Antibody variants against a Flavobacterium RelE/ParE family toxin

Let us begin with the surface the antibody covers. Our target is a type II toxin-antitoxin system RelE/ParE family toxin from Flavobacterium, and the site spans two helices and the strands beside them, mixing charged side chains with hydrophobic ones. Every structure and binding outcome here comes from a computational prediction, and nothing has been measured in an assay.

Here is the target: MRKLEFSERSLKEIRNTVDYLKVKWSERISDNFLKELKRNIDLIQINPELFPISEFEGLRKCVVSKQTSVFFIIKNNIVYIVSVFDTRQNPNKIKELKL

And here is the starting antibody Fv: VH: EVQLVESGGGLVQPGGSLRLSCAASGFTFSSHFMNWVRQAPGKGLEWVGEIESKSLSYTTHYAESVKGRFTISRDDSKNSLYLQMNSLKTEDTAVYYCARLSDGFYITPNDNDRKSPWGQGTTVTVSS VL: DIVMTQTPLSLSVTPGQPASISCKSSQSVKLPWLYTGLNWVLQKPGQSPQRLIYEVSNRDSGVPDRFSGSGSGTDFTLKISRVEAEDVGVYYCMQDLSLPTFGQGTKLEIK

Predicted complex (target, then binder):
């Protein structure tokens, strides 16, 4: 099982999504987001090659839900989470994905 | 090895302006968020603001006490971080540090990218 | 903003004796399973701050094992098992889960 690492960007995006969901909806909805994210991150960590390369500069994509996708790369023995994108928060930032 | 060096501090009157610089070396500057933290004489540490990496469009965030008066910028080609301070108040008197408060991007992990470096600080005095 | 509250604000310790510093956050600094954004920073006299501990309990490189961190959610503790003269300074807890904030600092002195 590869080592899992999160970029500063991805951590910030997760926090912003959590805060948005708590304010807009409820703590329960925010907790469900984190639960579904964990389930999919675990799948990526186990077998990252199952996930297709996306349209964004060699990043692989895992679709978590209609609103949420995880973008990552594989380097040596590391799965590196580059972005956790949620369309409710920052639809325009997906155009800025780079290594 | 990993180094942050602030400059540009000095004495300025209330209402004045001052620009601080921070030169970085020994790590992949462009991949990290960068922060300014200040310390008033005899007081604790106070976060001033941050600037995010290029991948997040260099977005900036500020403490309420400085919002609207201070502007953080960076030049990744020069490994440099800047703090433009306008409409200075006596309460802004402090030692200003540039710092990397969080761990960075780990595509090729090494000890330098896992550090939380702080500069030596530069002193700003706002006094009549 | 997440407010970080330290106790005590000042601590005078005989060399060789233990020390303990408490830090409480106004709200959780934890994203469950993912990250706990609690750090400890030491500023020795006449020096710049330096991080000692990240993510609650992980010592930075070069930090002696007499320093240990613990805690959960909103309540955190830094312990020094046997205080040495070189440990004098001001200890800050700092959260980086959101926009960074620092505790007030705890000044450690040798008695």
């Amino acid at each position: 099982m590869r080592k899992l690492e999160f970029s500063e960007r991805s951590l910030k995006e997760i926090r912003n999504t959590v805060d948005y969901l708590k304010v807009k909806w409820s703590e329960r909805i925010s907790d469900n987001f984190l639960k579904e994210l964990k389930r999919n991150i675990d799948l990526i960590q186990i077998n990252p090659e199952l996930f297709p390369i996306s349209e964004f500069e060699g990043l692989r994509k895992c679709v978590v839900s209609k609103q949420t996708s995880v973008f990552f790369i594989i380097k040596n023995n590391i799965v590196y989470i580059v972005s956790v994108f949620d369309t409710r928060q920052n639809p325009n930032k997906i155009k800025e994905l780079k290594l | 090895e990993v180094q942050l060096v602030e400059s540009g501090g000095g004495l300025v009157q209330p209402g004045g302006s001052l620009r601080l610089s921070c030169a970085a070396s020994g790590f992949t500057f462009s991949s990290h968020f960068m922060n300014w933290v200040r310390q008033a004489p005899g007081k604790g540490l106070e976060w001033v603001g941050e600037i995010e990496s290029k991948s997040l469009s260099y977005t900036t965030h500020y403490a309420e006490s400085v919002k609207g008066r201070f502007t953080i910028s960076r030049d990744d080609s020069k490994n440099s971080l800047y703090l433009q301070m306008n409409s200075l108040k006596t309460e802004d008197t402090a030692v200003y540090y540039c710092a990397r408060l969080s761990d960075g991007f780990y595509i090729t992990p090494n000890d330098n990218d896992r550090k939380s470096p702080w500069g030596q600080g530069t002193t700003v005095t706002v006094s009549s | 903003d997440i407010v970080m509250t330290q106790t005590p604000l000042s601590l005078s310790v005989t060399p060789g004796q233990p020390a303990s510093i408490s830090c409480k956050s106004s709200q959780s600094v934890k994203l469950p399973w993912l990250y706990t954004g609690l750090n400890w920073v030491l500023q020795k006299p006449g020096q710049s701050p330096q991080r000692l501990i990240y993510e609650v309990s992980n010592r930075d490189s070069g930090v002696p094992d007499r320093f240990s961190g613990s805690g959960s959610g909103t309540d955190f503790t830094l312990k020094i098992s046997r205080v040495e003269a070189e440990d004098v300074g001001v200890y800050y807890c700092m959260q980086d889960l959101s926009l960074p904030t620092f505790g007030q600092g705890t000044k450690l002195e040798i008695k």

Numbering is sequential along each chain and follows no antibody scheme. I label antibody residues heavy or light, so any residue without that label is the target's. Each mutant is made from, and compared with, the best design so far, which I call the parent.

1. We start with light W33D, which is predicted to bind worse than the parent. This CDR-L1 tryptophan lies against target L37 and K38 and hydrogen bonds to the backbone of target L34. With aspartate, the antibody cannot be placed reliably, so we have no new contacts to inspect. A small, charged side chain is presumably a poor substitute for a broad ring on this surface.

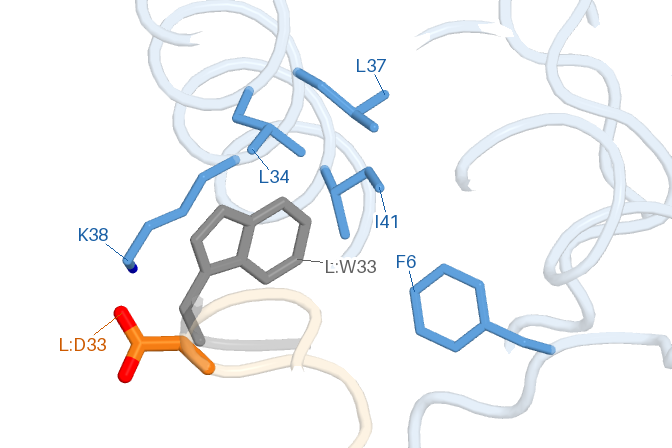
Light W33D is shown with target F6, L34, L37, K38 and I41, the old side chain in gray, the new in orange and the target's residues in blue. Dashes in these pictures mark polar contacts in a single prediction; the text counts only contacts that most of the models share.

2. Heavy D103S outperforms the parent in silico and takes its place. The aspartate, in CDR-H3, only grazes target E8, and the serine has no lasting contact. Elsewhere, heavy L56 picks up target K12. The benefit may come from removing a negative charge near a glutamate.

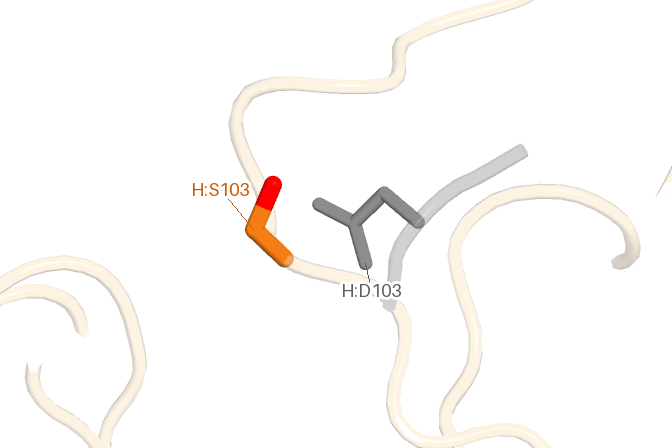
Heavy D103S is shown with the old binder laid onto the new pose and no target residue near enough to draw.

3. For heavy E52R, the predicted effect is strongly negative. The parent's glutamate, in CDR-H2, forms a salt bridge with target K12, whereas the mutant yields no trustworthy complex. The likely trouble is charge reversal: an attraction to the lysine becomes a repulsion, on a longer side chain.

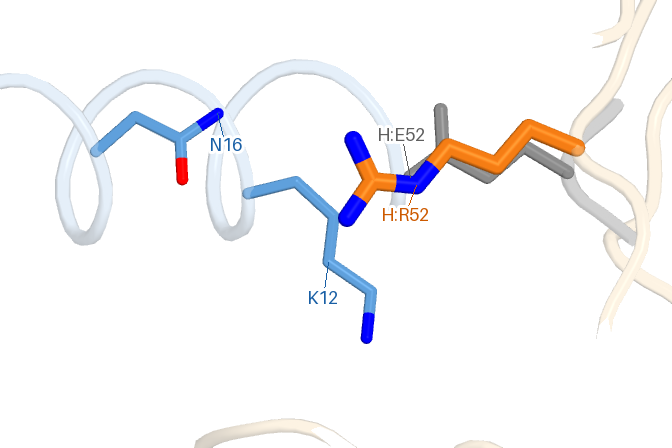
Heavy E52R appears beside target K12 and N16.

4. Light L31Y underperforms in silico. The leucine, in CDR-L1, rests on R15 and V18 along a target helix. The mutant's placement is too uncertain to read, so I can only suggest that a larger, stiffer ring suits this spot less well.

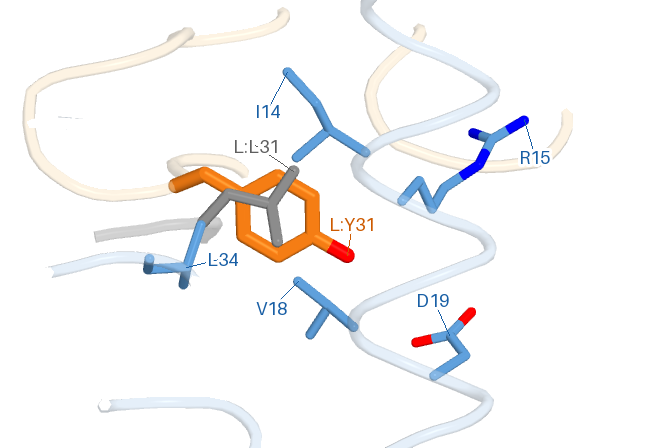
Light L31Y is drawn with target I14, R15, V18, D19 and L34.

5. With light W33M, the antibody is predicted to bind far worse. In this parent the tryptophan covers target L37, K38 and I41 and bonds to the backbone of target L34, while the mutant settles into no convincing arrangement. Methionine is hydrophobic but has neither the flat ring nor its hydrogen bond donor, which suggests that hydrophobicity alone is not enough.

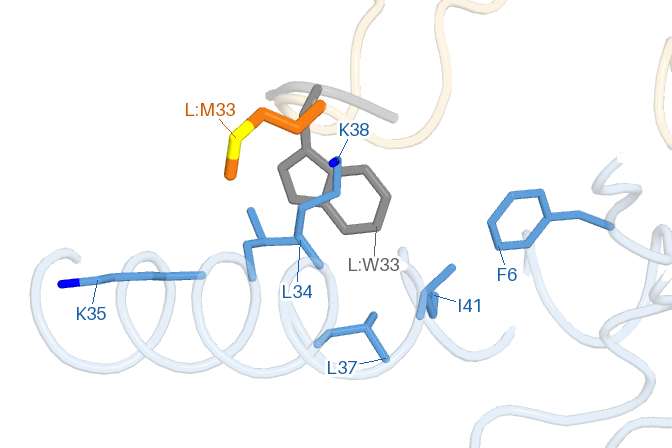
Target F6, L34, K35, L37, K38 and I41 are shown around light W33M.

6. Heavy S55E leaves predicted binding about the same, so we keep the parent. The CDR-H2 serine has a backbone hydrogen bond with target R9. With glutamate the pose shifts, the new residue just brushes target E96, K98 and L99, and heavy L56 leaves K12. These contacts do not explain why the outcome holds steady.

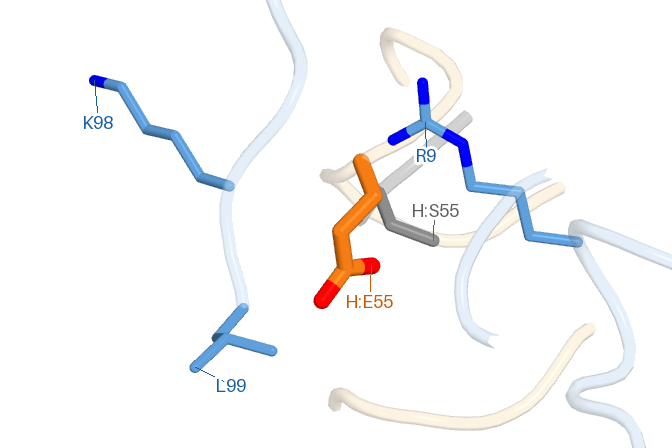
Heavy S55E is seen with target R9, K98 and L99.

7. The predicted effect of heavy T108K is neutral, and the parent stays. Neither threonine nor lysine keeps a contact with the target from this CDR-H3 position, so the added charge probably has little to act on.

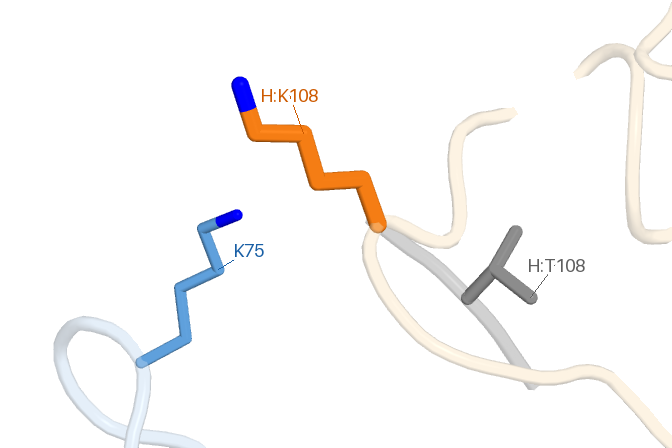
Heavy T108K appears near target K75, with the old binder overlaid on the new pose.

8. Heavy T108I performs on a par with the parent in silico and is not kept. Unlike threonine, isoleucine leans on target K75, and heavy F105 gains a hydrogen bond from backbone to backbone with target E8. Notice that extra contacts need not make a better design.

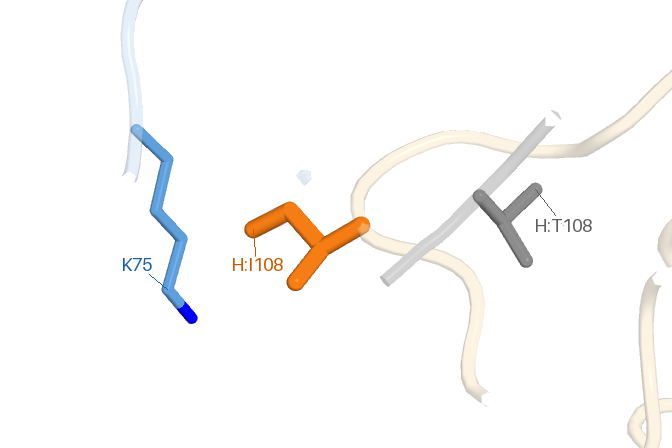
Heavy T108I and target K75 are drawn with the old binder laid onto the new pose.

9. Heavy F105Y is predicted to bind about as well as the parent, which we retain. Here the CDR-H3 phenylalanine touches target F6 and L11, while the more polar tyrosine finds no steady partner. Heavy R114 also ceases to sit near the like charge of target K3, so lost packing and relieved repulsion may cancel.

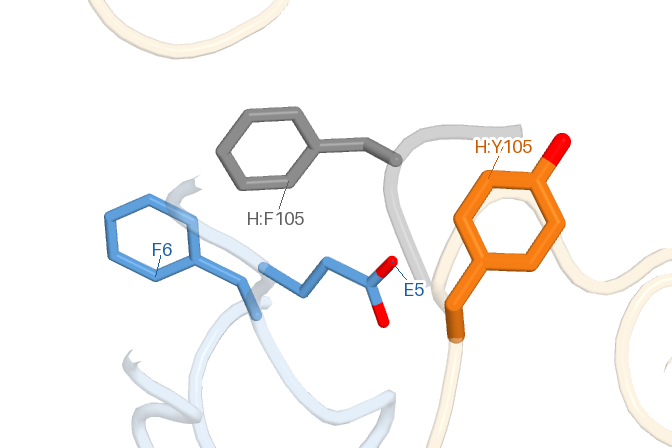
An overlay on the new pose shows heavy F105Y with target E5 and F6.

10. Heavy L56D makes no clear difference to predicted binding, and leucine stays. That CDR-H2 leucine lies along target R9 and K12. Aspartate keeps the R9 contact and forms a salt bridge with target K93, but the bridge between heavy E50 and K12 disappears. It looks like an even trade.

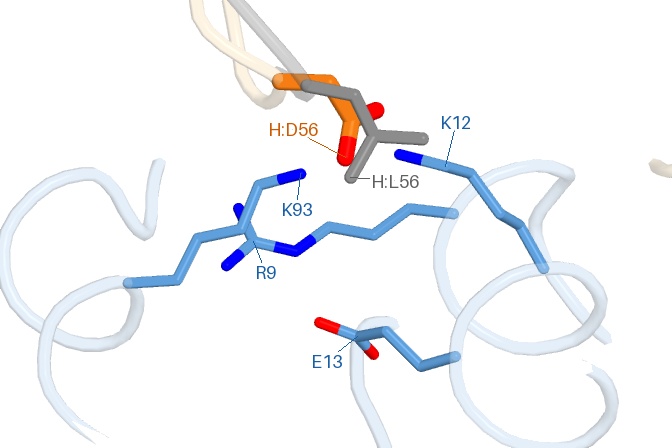
Heavy L56D is shown among target R9, K12, E13 and K93.

11. For heavy Y106P, the predicted effect is positive, and this mutant becomes the parent. The tyrosine only skims target E8, and the proline only skims Y80, so contacts do not account for the gain. Proline restricts the backbone and might steady a useful shape of CDR-H3.

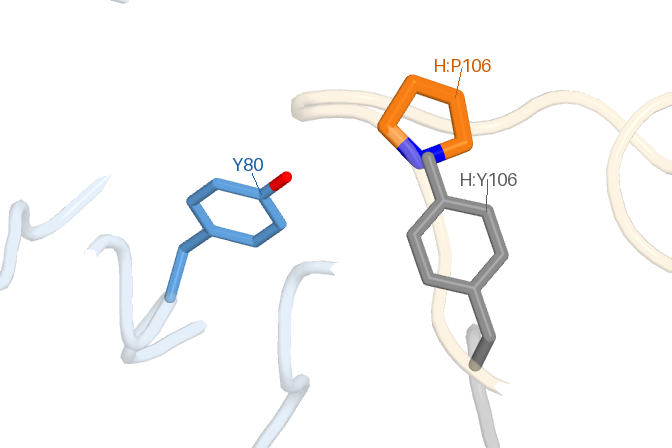
Heavy Y106P is drawn with target Y80, the old binder superimposed on the new pose.

12. Light L34I is predicted to bind better, and we carry it forward. The CDR-L1 leucine meets target F6, L11 and I14, and isoleucine keeps F6 and I14. Heavy F105 now lies against target E5, F6 and S7 but gives up its backbone hydrogen bond with F6. Heavy S55 also loses its bond to R9, and light L31 leaves V18. Branching closer to the backbone may fit this hydrophobic patch better, though such mixed changes leave the cause open.

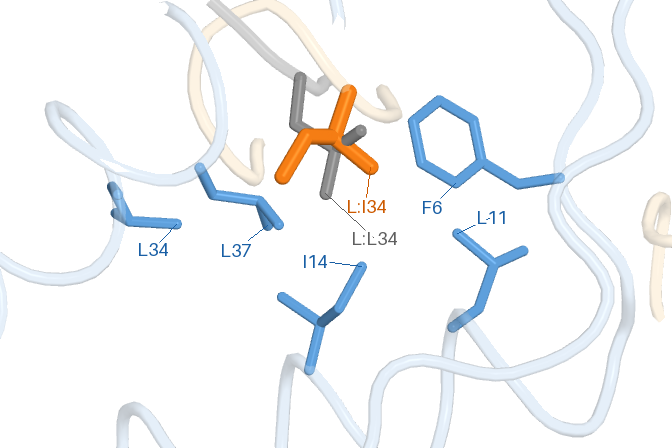
Light L34I appears with target F6, L11, I14, L34 and L37.

13. Light W33V underperforms by a wide margin in silico. The tryptophan now spans target F6, L37, K38 and I41, while valine reaches only K38. Heavy F105 loses its packing against F6, S7 and Y80, although it regains the backbone bond with F6 and heavy R114 gains a hydrogen bond to Y80. Taken with aspartate and methionine, valine suggests that this patch needs the breadth of the indole ring.

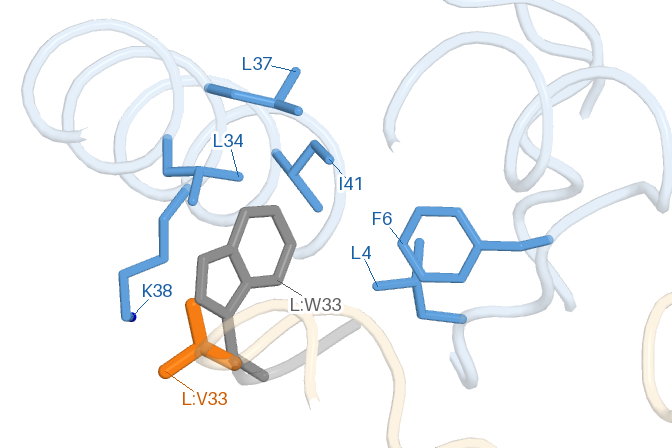
Light W33V is seen against target L4, F6, L34, L37, K38 and I41.

14. Heavy P109E has a positive predicted effect and gives us a new parent. The CDR-H3 proline has a backbone hydrogen bond with target K75 and sits against Y80, whereas glutamate lies along K75. Heavy I107 gains contact with Y80, heavy S55 recovers its bond to R9, and heavy F105 exchanges its packing on E5, F6 and S7 for the backbone bond with F6. An acid near a lysine may help, but no salt bridge appears, and the gain could equally come from the loop resettling.

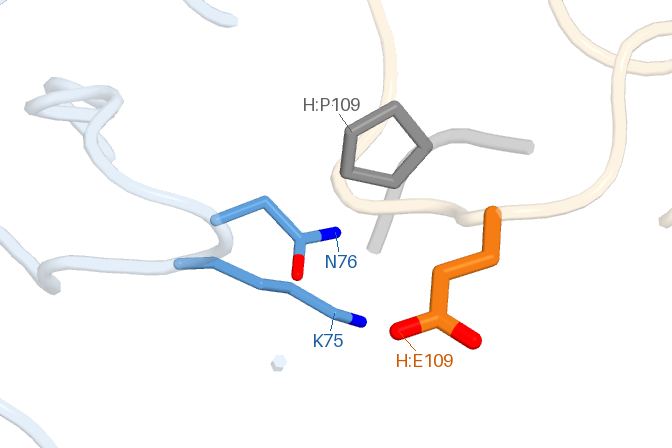
Heavy P109E is shown beside target K75 and N76, with the old binder overlaid on the new pose.

15. Heavy I107F roughly matches the parent in silico, so isoleucine remains. From CDR-H3 it covers I73, Y80 and V82 on the target's strands. Phenylalanine keeps I73 and Y80, swaps V82 for K75 and L99, and adds a backbone hydrogen bond with Y80, while heavy R100 gains a salt bridge with E8. This patch seems to accept either hydrophobic shape.

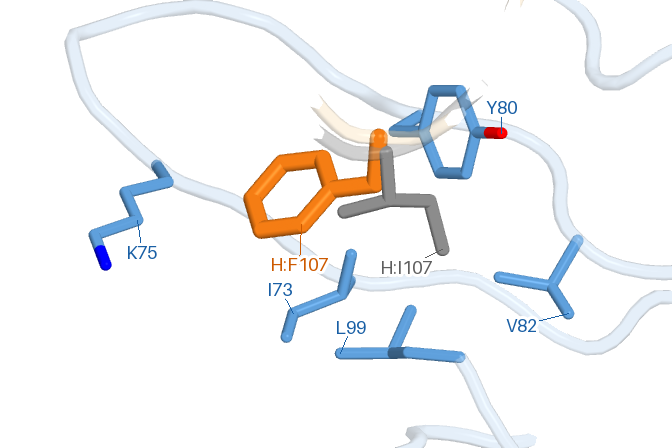
Target I73, K75, Y80, V82 and L99 are drawn around heavy I107F.

16. With heavy E109Y, the mutant is predicted to bind worse. The glutamate's contact with target K75 gives way to a tyrosine that rests on Y80 and hydrogen bonds to it. Heavy F105 gains contacts with E5 and E8, but heavy I107 loses Y80 and light W33 loses its bond to the backbone of target L34. Both proline and tyrosine touch Y80 from here, so perhaps glutamate does better by leaving that ring to heavy I107.

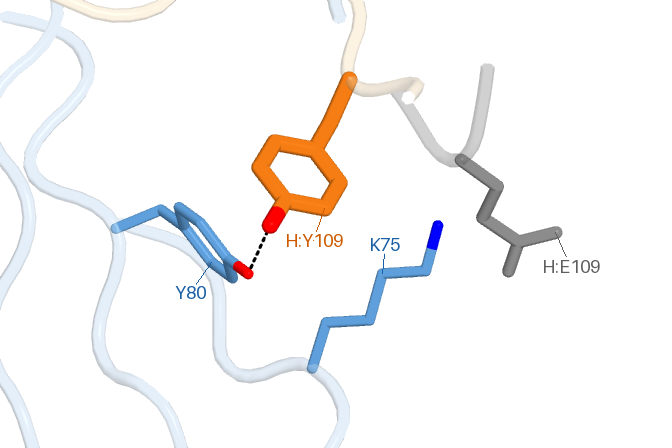
An overlay on the new pose shows heavy E109Y with target K75 and Y80.

17. Light P32S has essentially no predicted effect and is not carried forward. Proline and serine both touch target L34 from CDR-L1, and in the mutant light L31 adds contacts with R15 and V18. The proline ring appears dispensable here.

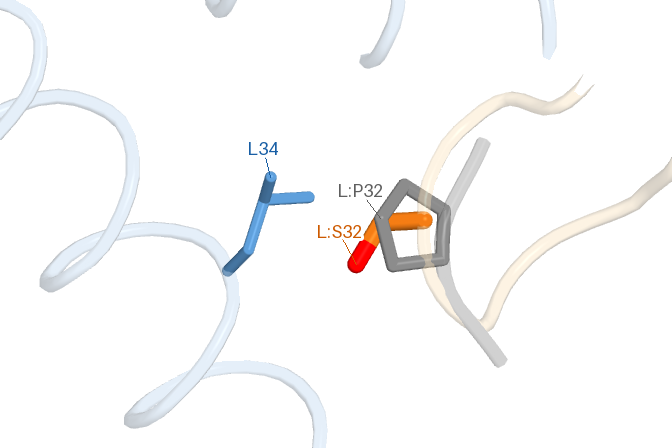
Light P32S is drawn next to target L34.

18. Light L31Y, now made in the current parent, is predicted to bind far worse. The leucine sits on target I14, while tyrosine lies over R15 and V18. Light W33 gains target L4, but both its hydrogen bond to target L34 and the packing of light P32 on that residue are lost. The bulkier ring plausibly displaces its CDR-L1 neighbors, which would also fit this edit's earlier result.

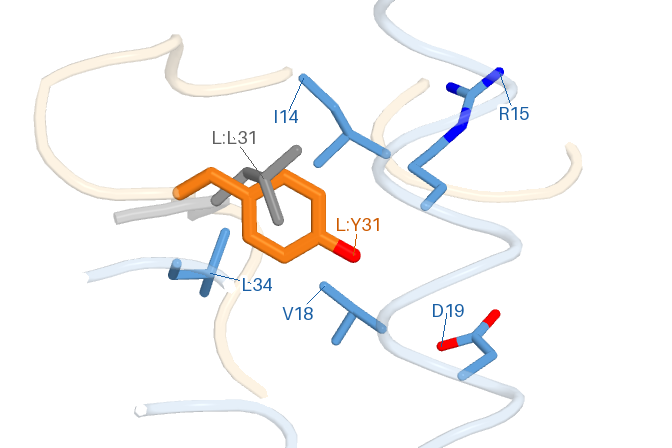
Target I14, R15, V18, D19 and L34 are shown around light L31Y.

The best design overall is mutant 14, which carries heavy D103S, heavy Y106P, heavy P109E and light L34I. It is predicted to bind far better than the starting antibody, and its interface is modelled with confidence.

Here is its sequence: VH: EVQLVESGGGLVQPGGSLRLSCAASGFTFSSHFMNWVRQAPGKGLEWVGEIESKSLSYTTHYAESVKGRFTISRDDSKNSLYLQMNSLKTEDTAVYYCARLSSGFPITENDNDRKSPWGQGTTVTVSS VL: DIVMTQTPLSLSVTPGQPASISCKSSQSVKLPWIYTGLNWVLQKPGQSPQRLIYEVSNRDSGVPDRFSGSGSGTDFTLKISRVEAEDVGVYYCMQDLSLPTFGQGTKLEIK

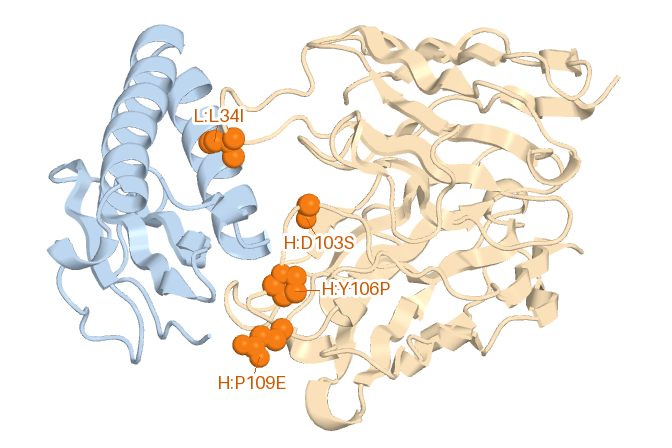
The whole final complex has the target in pale blue, the binder in pale orange and the side chains that differ from the start as orange spheres.

So what does this target want from a binder? On the light chain, the predictions favor a closely fitted, hydrophobic CDR-L1. Light W33 spreads over target F6, L37, K38 and I41 and bonds to the backbone of target L34. Around it they favor aliphatic side chains, with light L31 on I14 and light I34 on F6 and I14.

On the heavy chain, they favor an acid facing target K12, supplied by heavy E52 with heavy E50 alongside. Heavy I107 covers the hydrophobic strand surface, where phenylalanine does about as well, and heavy F105 pairs with target F6 through its backbone. Elsewhere in CDR-H3, the preferred residues are a small, neutral heavy S103, a rigid heavy P106 and an acidic heavy E109 beside K75. Heavy F33 on E8 and K12, heavy R114 on E5, light Y35 on L11 and light L97 on R15 also belong to the modelled interface, though no mutant tests them.

The edits tried at heavy 55, 56, 105 and 108 and at light 32 make little predicted difference. What the predictions advise against is replacing light W33 with something smaller, turning heavy E52 positive, or putting tyrosine at light 31 or heavy 109.